# Substitutions in an antibody Fv against a haloarchaeal CBS domain-containing protein

The target was a CBS domain-containing protein from Haloquadratum walsbyi, possibly just one domain of it.

Target sequence: MSTPATYRDSTQLCLPCETVAEFRESLNEQFVITVVTGDDDCCIIGSPVEIESVTRFLVRRGVLTQ

Starting Fv: VH: DVQLKQSGSSLVQPSQSLSVTCTVSGFSGPYYWDHWVRQSPGKGLEWLGVILLGDNHHYNAAFISRLSITKDNSKSQVFFKMNSLQARDTAIYYCARKDILTDEKTAMEYWGQGTSVTVSS VL: DIQVTQTPSSLSASLGGKVTITCKTSQDVKKYLAWYQHKPGKGPRLLIHYASNLQPGIPSRFSGSGSGRDYSFSISNLEPEDIATYYCLQYYSPPTFGGGTKLEIK

A model of the two together, with the target as the first chain:
């Protein structure tokens, strides 16, 4: 299990690993984030501002729903 | 005419749990984060946590062991639960919504009317 | 976490006057700082986001400025409806409110 340890002042967005894998290179290039593999999901970790930007990036590509 | 309507005020005995429901109407965007904030006597406003897309959430570290924020998108509802209340938890509790798609740099824009919670001694 | 120091804790000012409230953060918040008005019985009202961006429908006599760790908020031409408590909020990291400023108009 590689669930991230508690990161002070950071936020995570956990998605199916298949979804994260499609965009992993783009995400790491454009945002200040860390991707860690959890039990069932892949988690994108960053500041709240970075996670908001990542969310917007993924939403605009039709990947996320509410 | 976005409205966030919160469930009514409550009197809670020590060690009991608080549950507040926030029902949203008039919001047209499909992408948003829902926050919870409280105002306690003498302390002003205090951020408690946020529910993101899906089941993703982030809680204030001081509350992480007692707090649960969940939602039901089909009913446009967000649920706040806090366990083990004590006198210091007496406050007005607010839900607030942030649109994450239309204004990249905005803050929590839409607020509920508040739910007054008194924890008796 | 990021500490936010808001000053002053209270103000008394005359109608038509001007007041300034400041917030200092323990770390650079990259202009992710908002200003709220809060009146009893109502939810907080967002006035300004991203340090200086006025919300739609808010009068231009409200203004904000700052960068880094130092931010200011001003109300000019004070009106009776401006009686409220004002809060800053940093939202660069998990949100932290300032301690608030209670404004009275004499």
């Amino acid at each position: 299990m590689s669930t991230p340890a508690t990161y002070r002042d950071s936020t995570q967005l956990c998605l199916p690993c298949e979804t994260v894998a499609e965009f992993r290179e783009s995400l790491n290039e454009q945002f200040v984030i860390t991707v860690v593999t959890g039990d069932d999901d892949c988690c994108i970790i960053g500041s709240p501002v970075e996670i908001e930007s990542v969310t917007r990036f993924l939403v605009r590509r039709g990947v996320l729903t509410q | 005419d976005v409205q966030l309507k919160q469930s009514g005020s409550s009197l809670v005995q020590p060690s009991q749990s608080l549950s507040v429901t926030c029902t949203v109407s008039g919001f047209s965007g499909p992408y948003y984060w829902d926050h919870w904030v409280r105002q306690s006597p003498g302390k002003g406003l205090e951020w408690l946590g946020v529910i993101l897309l899906g089941d993703n959430h982030h809680y204030n570290a001081a509350f992480i062991s007692r707090l649960s924020i969940t939602k039901d998108n089909s009913k446009s509802q967000v649920f706040f639960k806090m366990n083990s209340l004590q006198a210091r938890d007496t406050a007005i509790y607010y839900c607030a919504r942030k649109d994450i798609l239309t204004d990249e740099k905005t803050a929590m824009e839409y607020w509920g009317q508040g739910t007054s919670v008194t924890v008796s001694s | 976490d990021i500490q936010v120091t808001q000053t002053p804790s209270s103000l008394s000012a005359s109608l038509g006057g001007k007041v300034t409230i400041t917030c200092k953060t323990s770390q650079d918040v990259k202009k992710y700082l908002a200003w709220y008005q809060h009146k009893p019985g109502k939810g907080p009202r967002l006035l300004i986001h991203y340090a200086s961006n006025l919300q739609p429908g808010i009068p231009s006599r409200f203004s904000g400025s700052g960068s880094g760790r130092d931010y200011s908020f001003s109300i000019s031409n004070l009106e009776p409806e401006d009686i409220a408590t004002y809060y800053c909020l940093q939202y660069y990291s998990p949100p932290t409110f300032g301690g608030g400023t209670k404004l009275e108009i004499k």

The site comprised helical residues between P48 and R60, a strand from T11 to P16, and the loop segments R8–S10 and V63–Q66. Numbering runs sequentially along each chain, and residues without a VH or VL label belong to the target.

All structures and outcomes here were computed, and none was measured in an assay. Each design was built on and compared with the best so far, called the reference. The first reference was the starting Fv, which could not be placed reliably on the target.

## 1. VH Y32P

VH Y32P, in CDR-H1, was inconsequential for predicted binding. Neither tyrosine nor proline gave a dependable binding mode, so there were no contacts to compare.

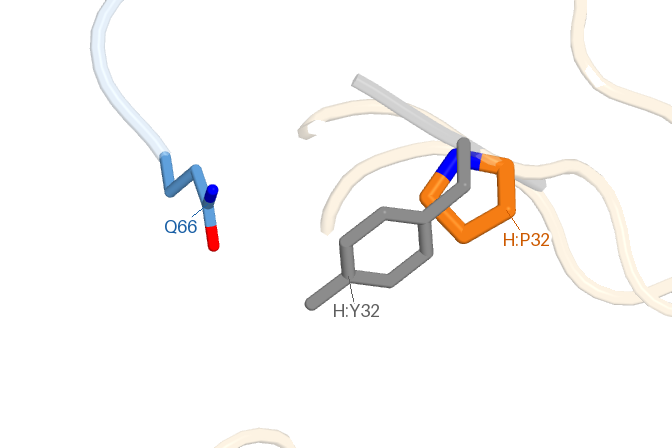
VH Y32P near Q66, with the old side chain gray, the new one orange and target residues blue. Here and below, any dashes link polar atoms that lie close in one sampled model; the discussion ignores those that don't recur across predictions.

## 2. VH N56Y and VL Y91L

With VH N56Y/VL Y91L, predicted affinity stayed near the reference's. A ring added to CDR-H2 and another removed from CDR-L3 left the placement uncertain.

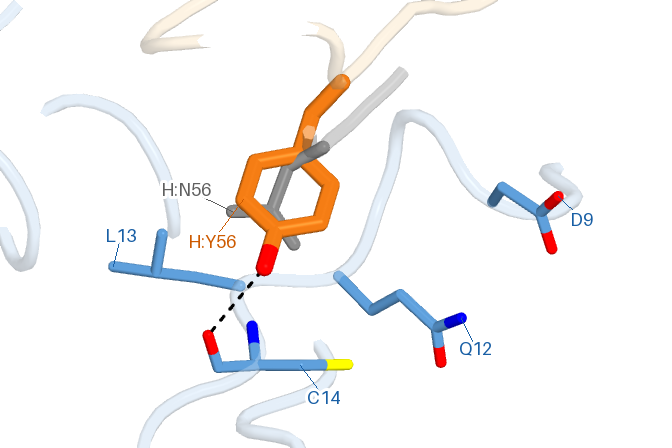
VH N56Y with D9, Q12, L13 and C14.

## 3. VH Y32N

Modelled binding after VH Y32N was essentially unchanged. A small polar amide in CDR-H1 did not settle the Fv either.

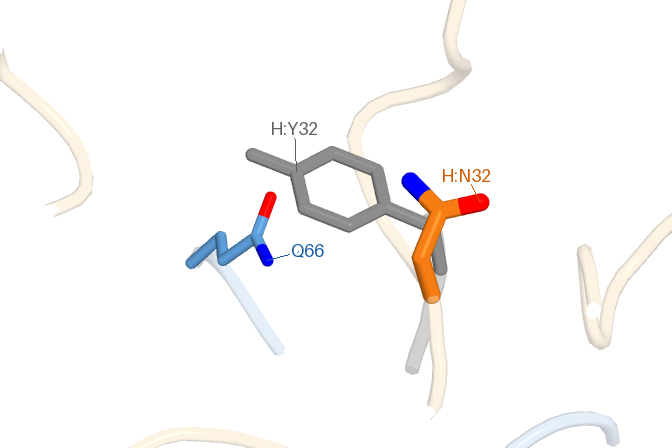
VH Y32N with Q66.

## 4. VL P94R

The predicted outcome for VL P94R was a wash. Trading a rigid proline in CDR-L3 for a flexible, positive side chain produced no convincing complex.

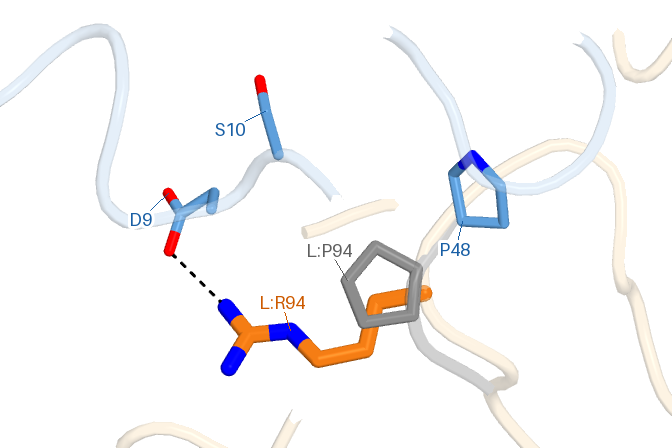
VL P94R with D9, S10 and P48.

## 5. VH N56S and VL P94E

The VH N56S/VL P94E design ranked about level with the reference for predicted binding. A smaller CDR-H2 side chain and a negative charge in CDR-L3 still gave no reliable placement, so the starting Fv remained the reference.

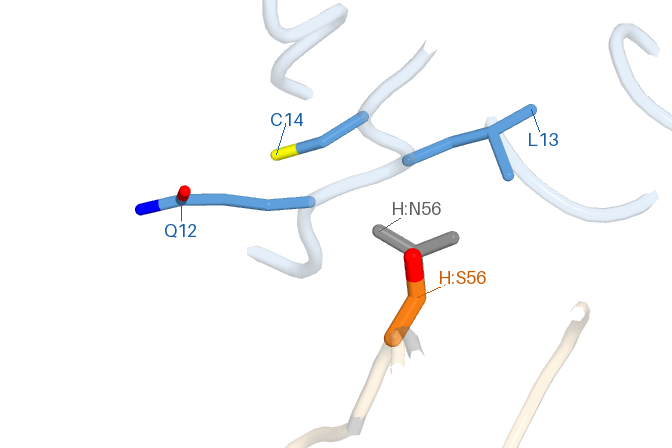
VH N56S with Q12, L13 and C14.

## 6. VH G54Q

VH G54Q made the predicted grip far tighter and became the reference. The Fv now had a defined position, with this CDR-H2 glutamine packed against L15 and L64. It also hydrogen-bonded to the side chain and backbone of T65, including a backbone-to-backbone bond. Glutamine probably suited the spot because its methylenes can rest on leucines while its amide reaches polar groups, and glycine offers neither.

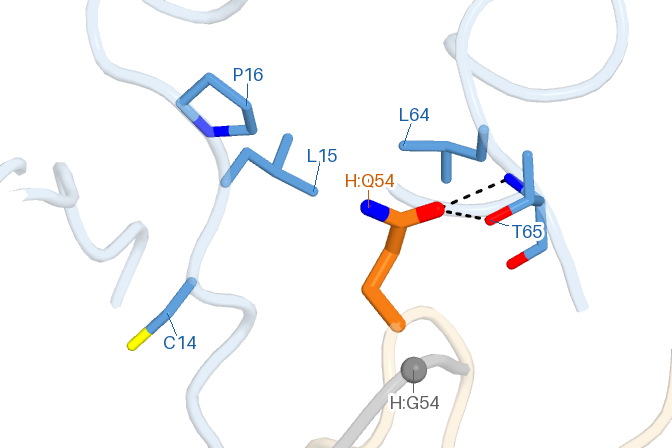
VH G54Q with L15, L64 and T65.

## 7. VH Y32T

VH Y32T was harmful to predicted binding and was dropped. The tyrosine had packed on Q66 and hydrogen-bonded to it through its own backbone, whereas threonine made no lasting contact. Despite new contacts elsewhere, VH L53 lost L64, and VH Q54 lost L15 and its backbone pairing with T65. The ring may have helped seat both loops.

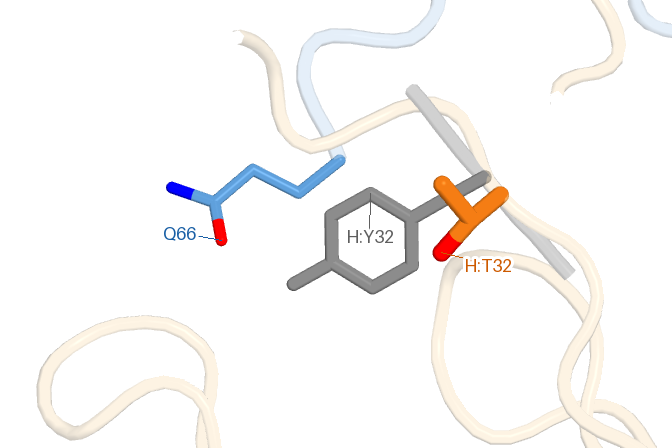
VH Y32T with Q66.

## 8. VH Q54G and VH E104V

With VH Q54G/E104V, predicted affinity fell far below the reference's, and the pair was discarded. The defined binding mode vanished, along with the glutamine's contacts to L15, L64 and T65. Given design 6, the reversion was the likely cause. VH E104 in CDR-H3 had only grazed E52 and R56, though its role was not isolated.

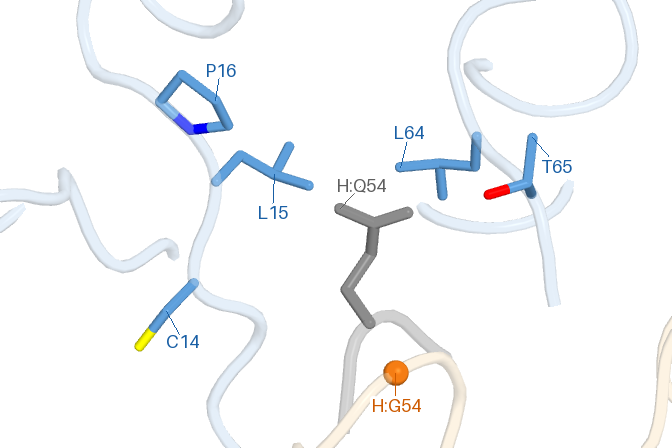
VH Q54G with L15, L64 and T65.

## 9. VH Y31F and VH K105L

Modelled binding after VH Y31F/K105L improved, making this the reference. VH Y31 had packed only on V59, while phenylalanine also reached T65 and Q66. VH K105 in CDR-H3 had no stable partner, while leucine lay against V49, E52 and R56.

Extra nonpolar packing plausibly outweighed the loss of VH Q54's backbone pairing with T65. A potentially repulsive approach between VL D1 and the target's D9 also disappeared. Neither substitution could be credited alone.

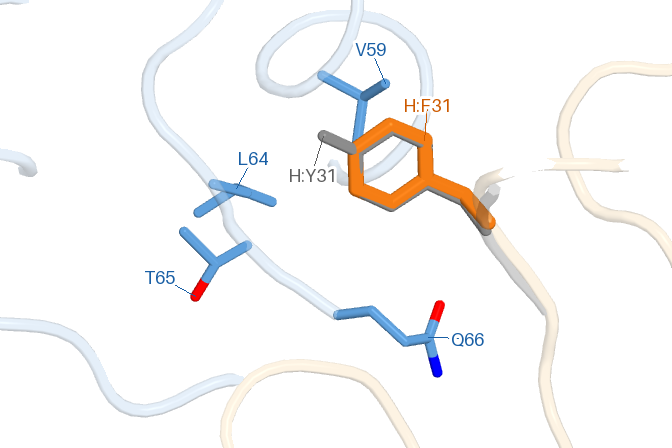
VH Y31F with V59, T65 and Q66.

## 10. VH Y32T

The predicted outcome for VH Y32T on this reference was a large loss, so tyrosine stayed. Both of its Q66 contacts went again. Framework residues VH K71 and VH N73 lost their hydrogen bonds to the Q66 backbone, and VH L105 left V49. Replacement contacts, including VH P30 packing on Q66, apparently could not compensate. The neutral results of designs 1 and 3 probably reflected having no settled interface to disrupt.

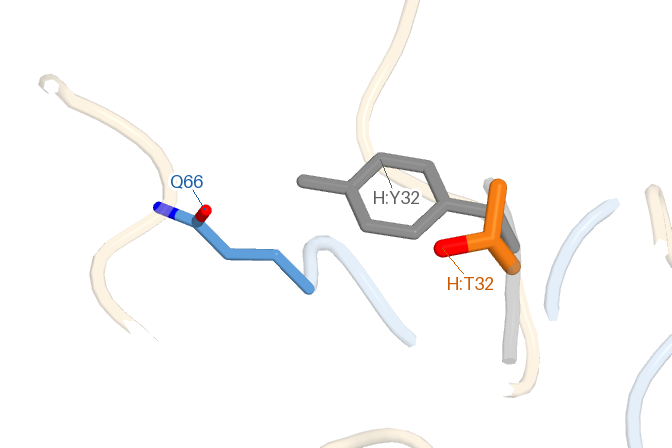
VH Y32T with Q66.

## 11. VL Y91L

VL Y91L ranked about equally with the reference for predicted binding and was not kept. Both side chains merely brushed V49, suggesting a peripheral position. VH W33 gained packing on T55, while VH T102 and VH L105 lost contacts with R56.

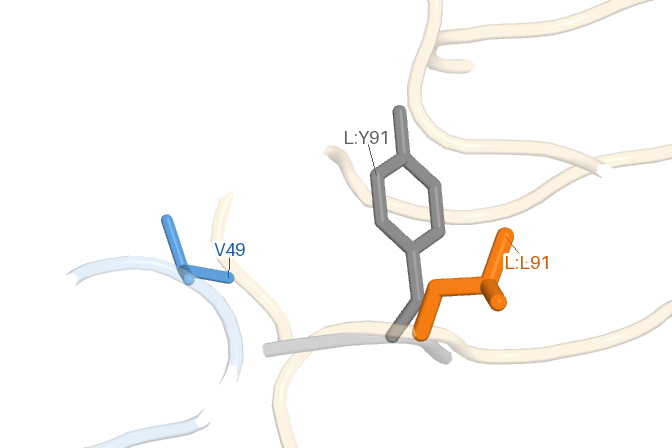
VL Y91L with V49.

## 12. VH F31W

VH F31W loosened the predicted grip and was dropped. Tryptophan kept V59, T65 and Q66 and added L64, and VH Y32 and VH L101 also gained contacts. However, VH K71 lost its bond to the Q66 backbone and VH I100 left T55. The larger ring may have nudged its neighbors out of place.

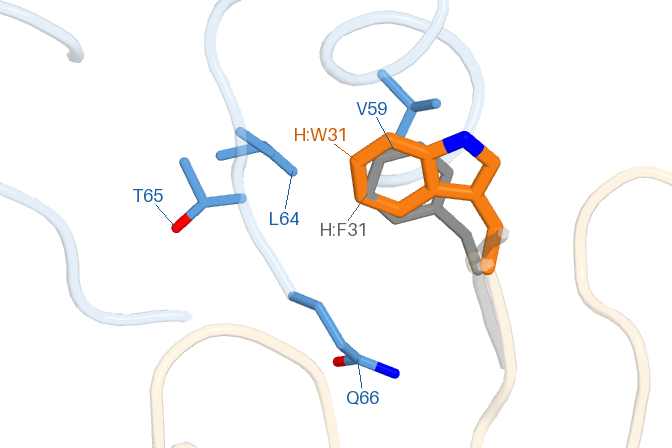
VH F31W with V59, L64, T65 and Q66.

## 13. VH L53V and VL Y32L

VH L53V/VL Y32L made little difference to predicted binding, and the reference stood. The shorter valine kept T55 and Q66 but lost L64, which VH F31 picked up, perhaps compensating. In CDR-L1, leucine packed on V49 as tyrosine had, suggesting that nonpolar bulk sufficed there.

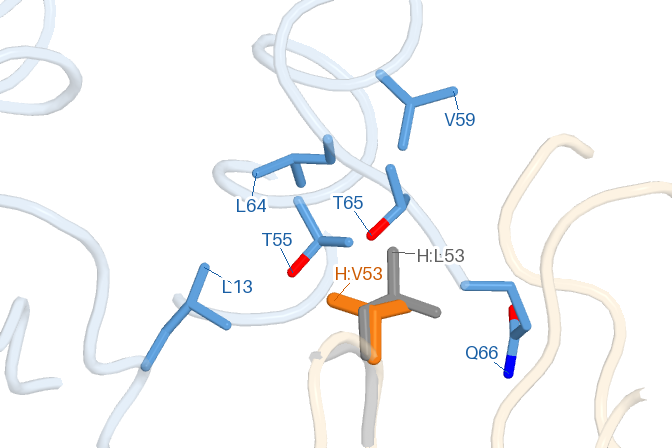
VH L53V with T55, L64 and Q66.

## 14. VL S93G

With VL S93G, predicted affinity improved, and this became the reference. Serine and glycine both made only glancing contact with P48, so the contacts did not explain the gain.

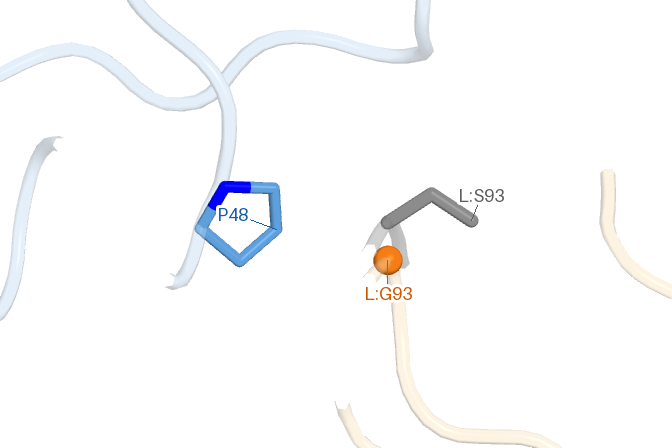
VL S93G with P48.

## 15. VH P30E and VH W33H

Modelled binding after VH P30E/W33H improved, and both were kept. At VH position 30, proline and glutamate alike just skimmed Q66. VH W33 had packed on I51 and E52, whereas the smaller histidine only brushed E52 and T55. Reduced packing offered no obvious explanation, and the two CDR-H1 substitutions were not separated.

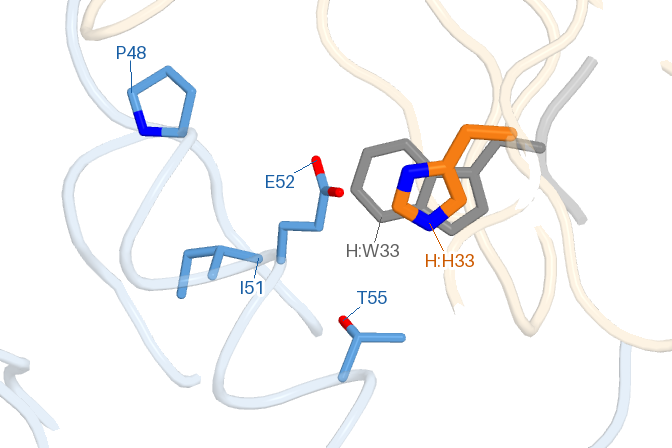
VH W33H with I51, E52 and T55.

## What the predictions favor

The best Fv was design 15, carrying VH P30E/Y31F/W33H/G54Q/K105L and VL S93G. It had a confidently modelled interface and far better predicted binding than the start.

Final Fv: VH: DVQLKQSGSSLVQPSQSLSVTCTVSGFSGEFYHDHWVRQSPGKGLEWLGVILLQDNHHYNAAFISRLSITKDNSKSQVFFKMNSLQARDTAIYYCARKDILTDELTAMEYWGQGTSVTVSS VL: DIQVTQTPSSLSASLGGKVTITCKTSQDVKKYLAWYQHKPGKGPRLLIHYASNLQPGIPSRFSGSGSGRDYSFSISNLEPEDIATYYCLQYYGPPTFGGGTKLEIK

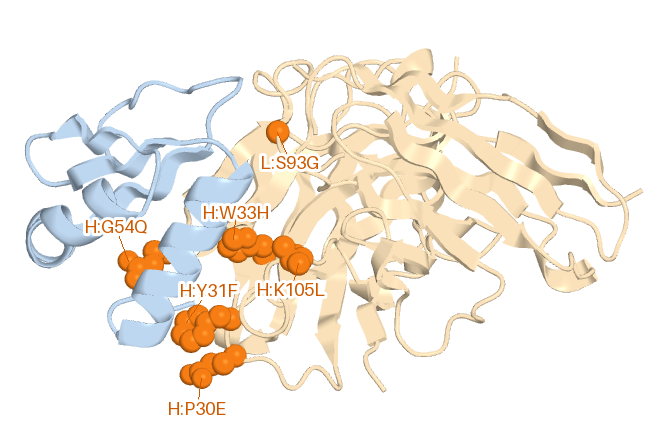
The final complex, with the target pale blue, the binder pale orange and side chains that differ from the start as orange spheres.

The predictions favored, above all, a firm hold on L64–Q66. That meant glutamine at VH 54 for packing and hydrogen bonding, tyrosine at VH 32, phenylalanine at VH 31 and an aliphatic side chain at VH 53. VH K71 and VH N73 supplied hydrogen bonds to the Q66 backbone.

Along the helix, the final model matched charges, pairing VH K98 with E52 and VH E104 with R56. Nonpolar surfaces met VH L101 at V59, VL Y32 and VL Y92 at V49, and VL P94 at P48. On the strand, polar VH N56 and VH H58 hydrogen-bonded to the C14 backbone and T11, respectively. These roles were mostly read from the structure, without being tested singly in a settled complex.

The predictions argued against glycine at VH 54, threonine at VH 32 and tryptophan at VH 31. Extra bulk was not favored where it came at the cost of existing contacts around Q66.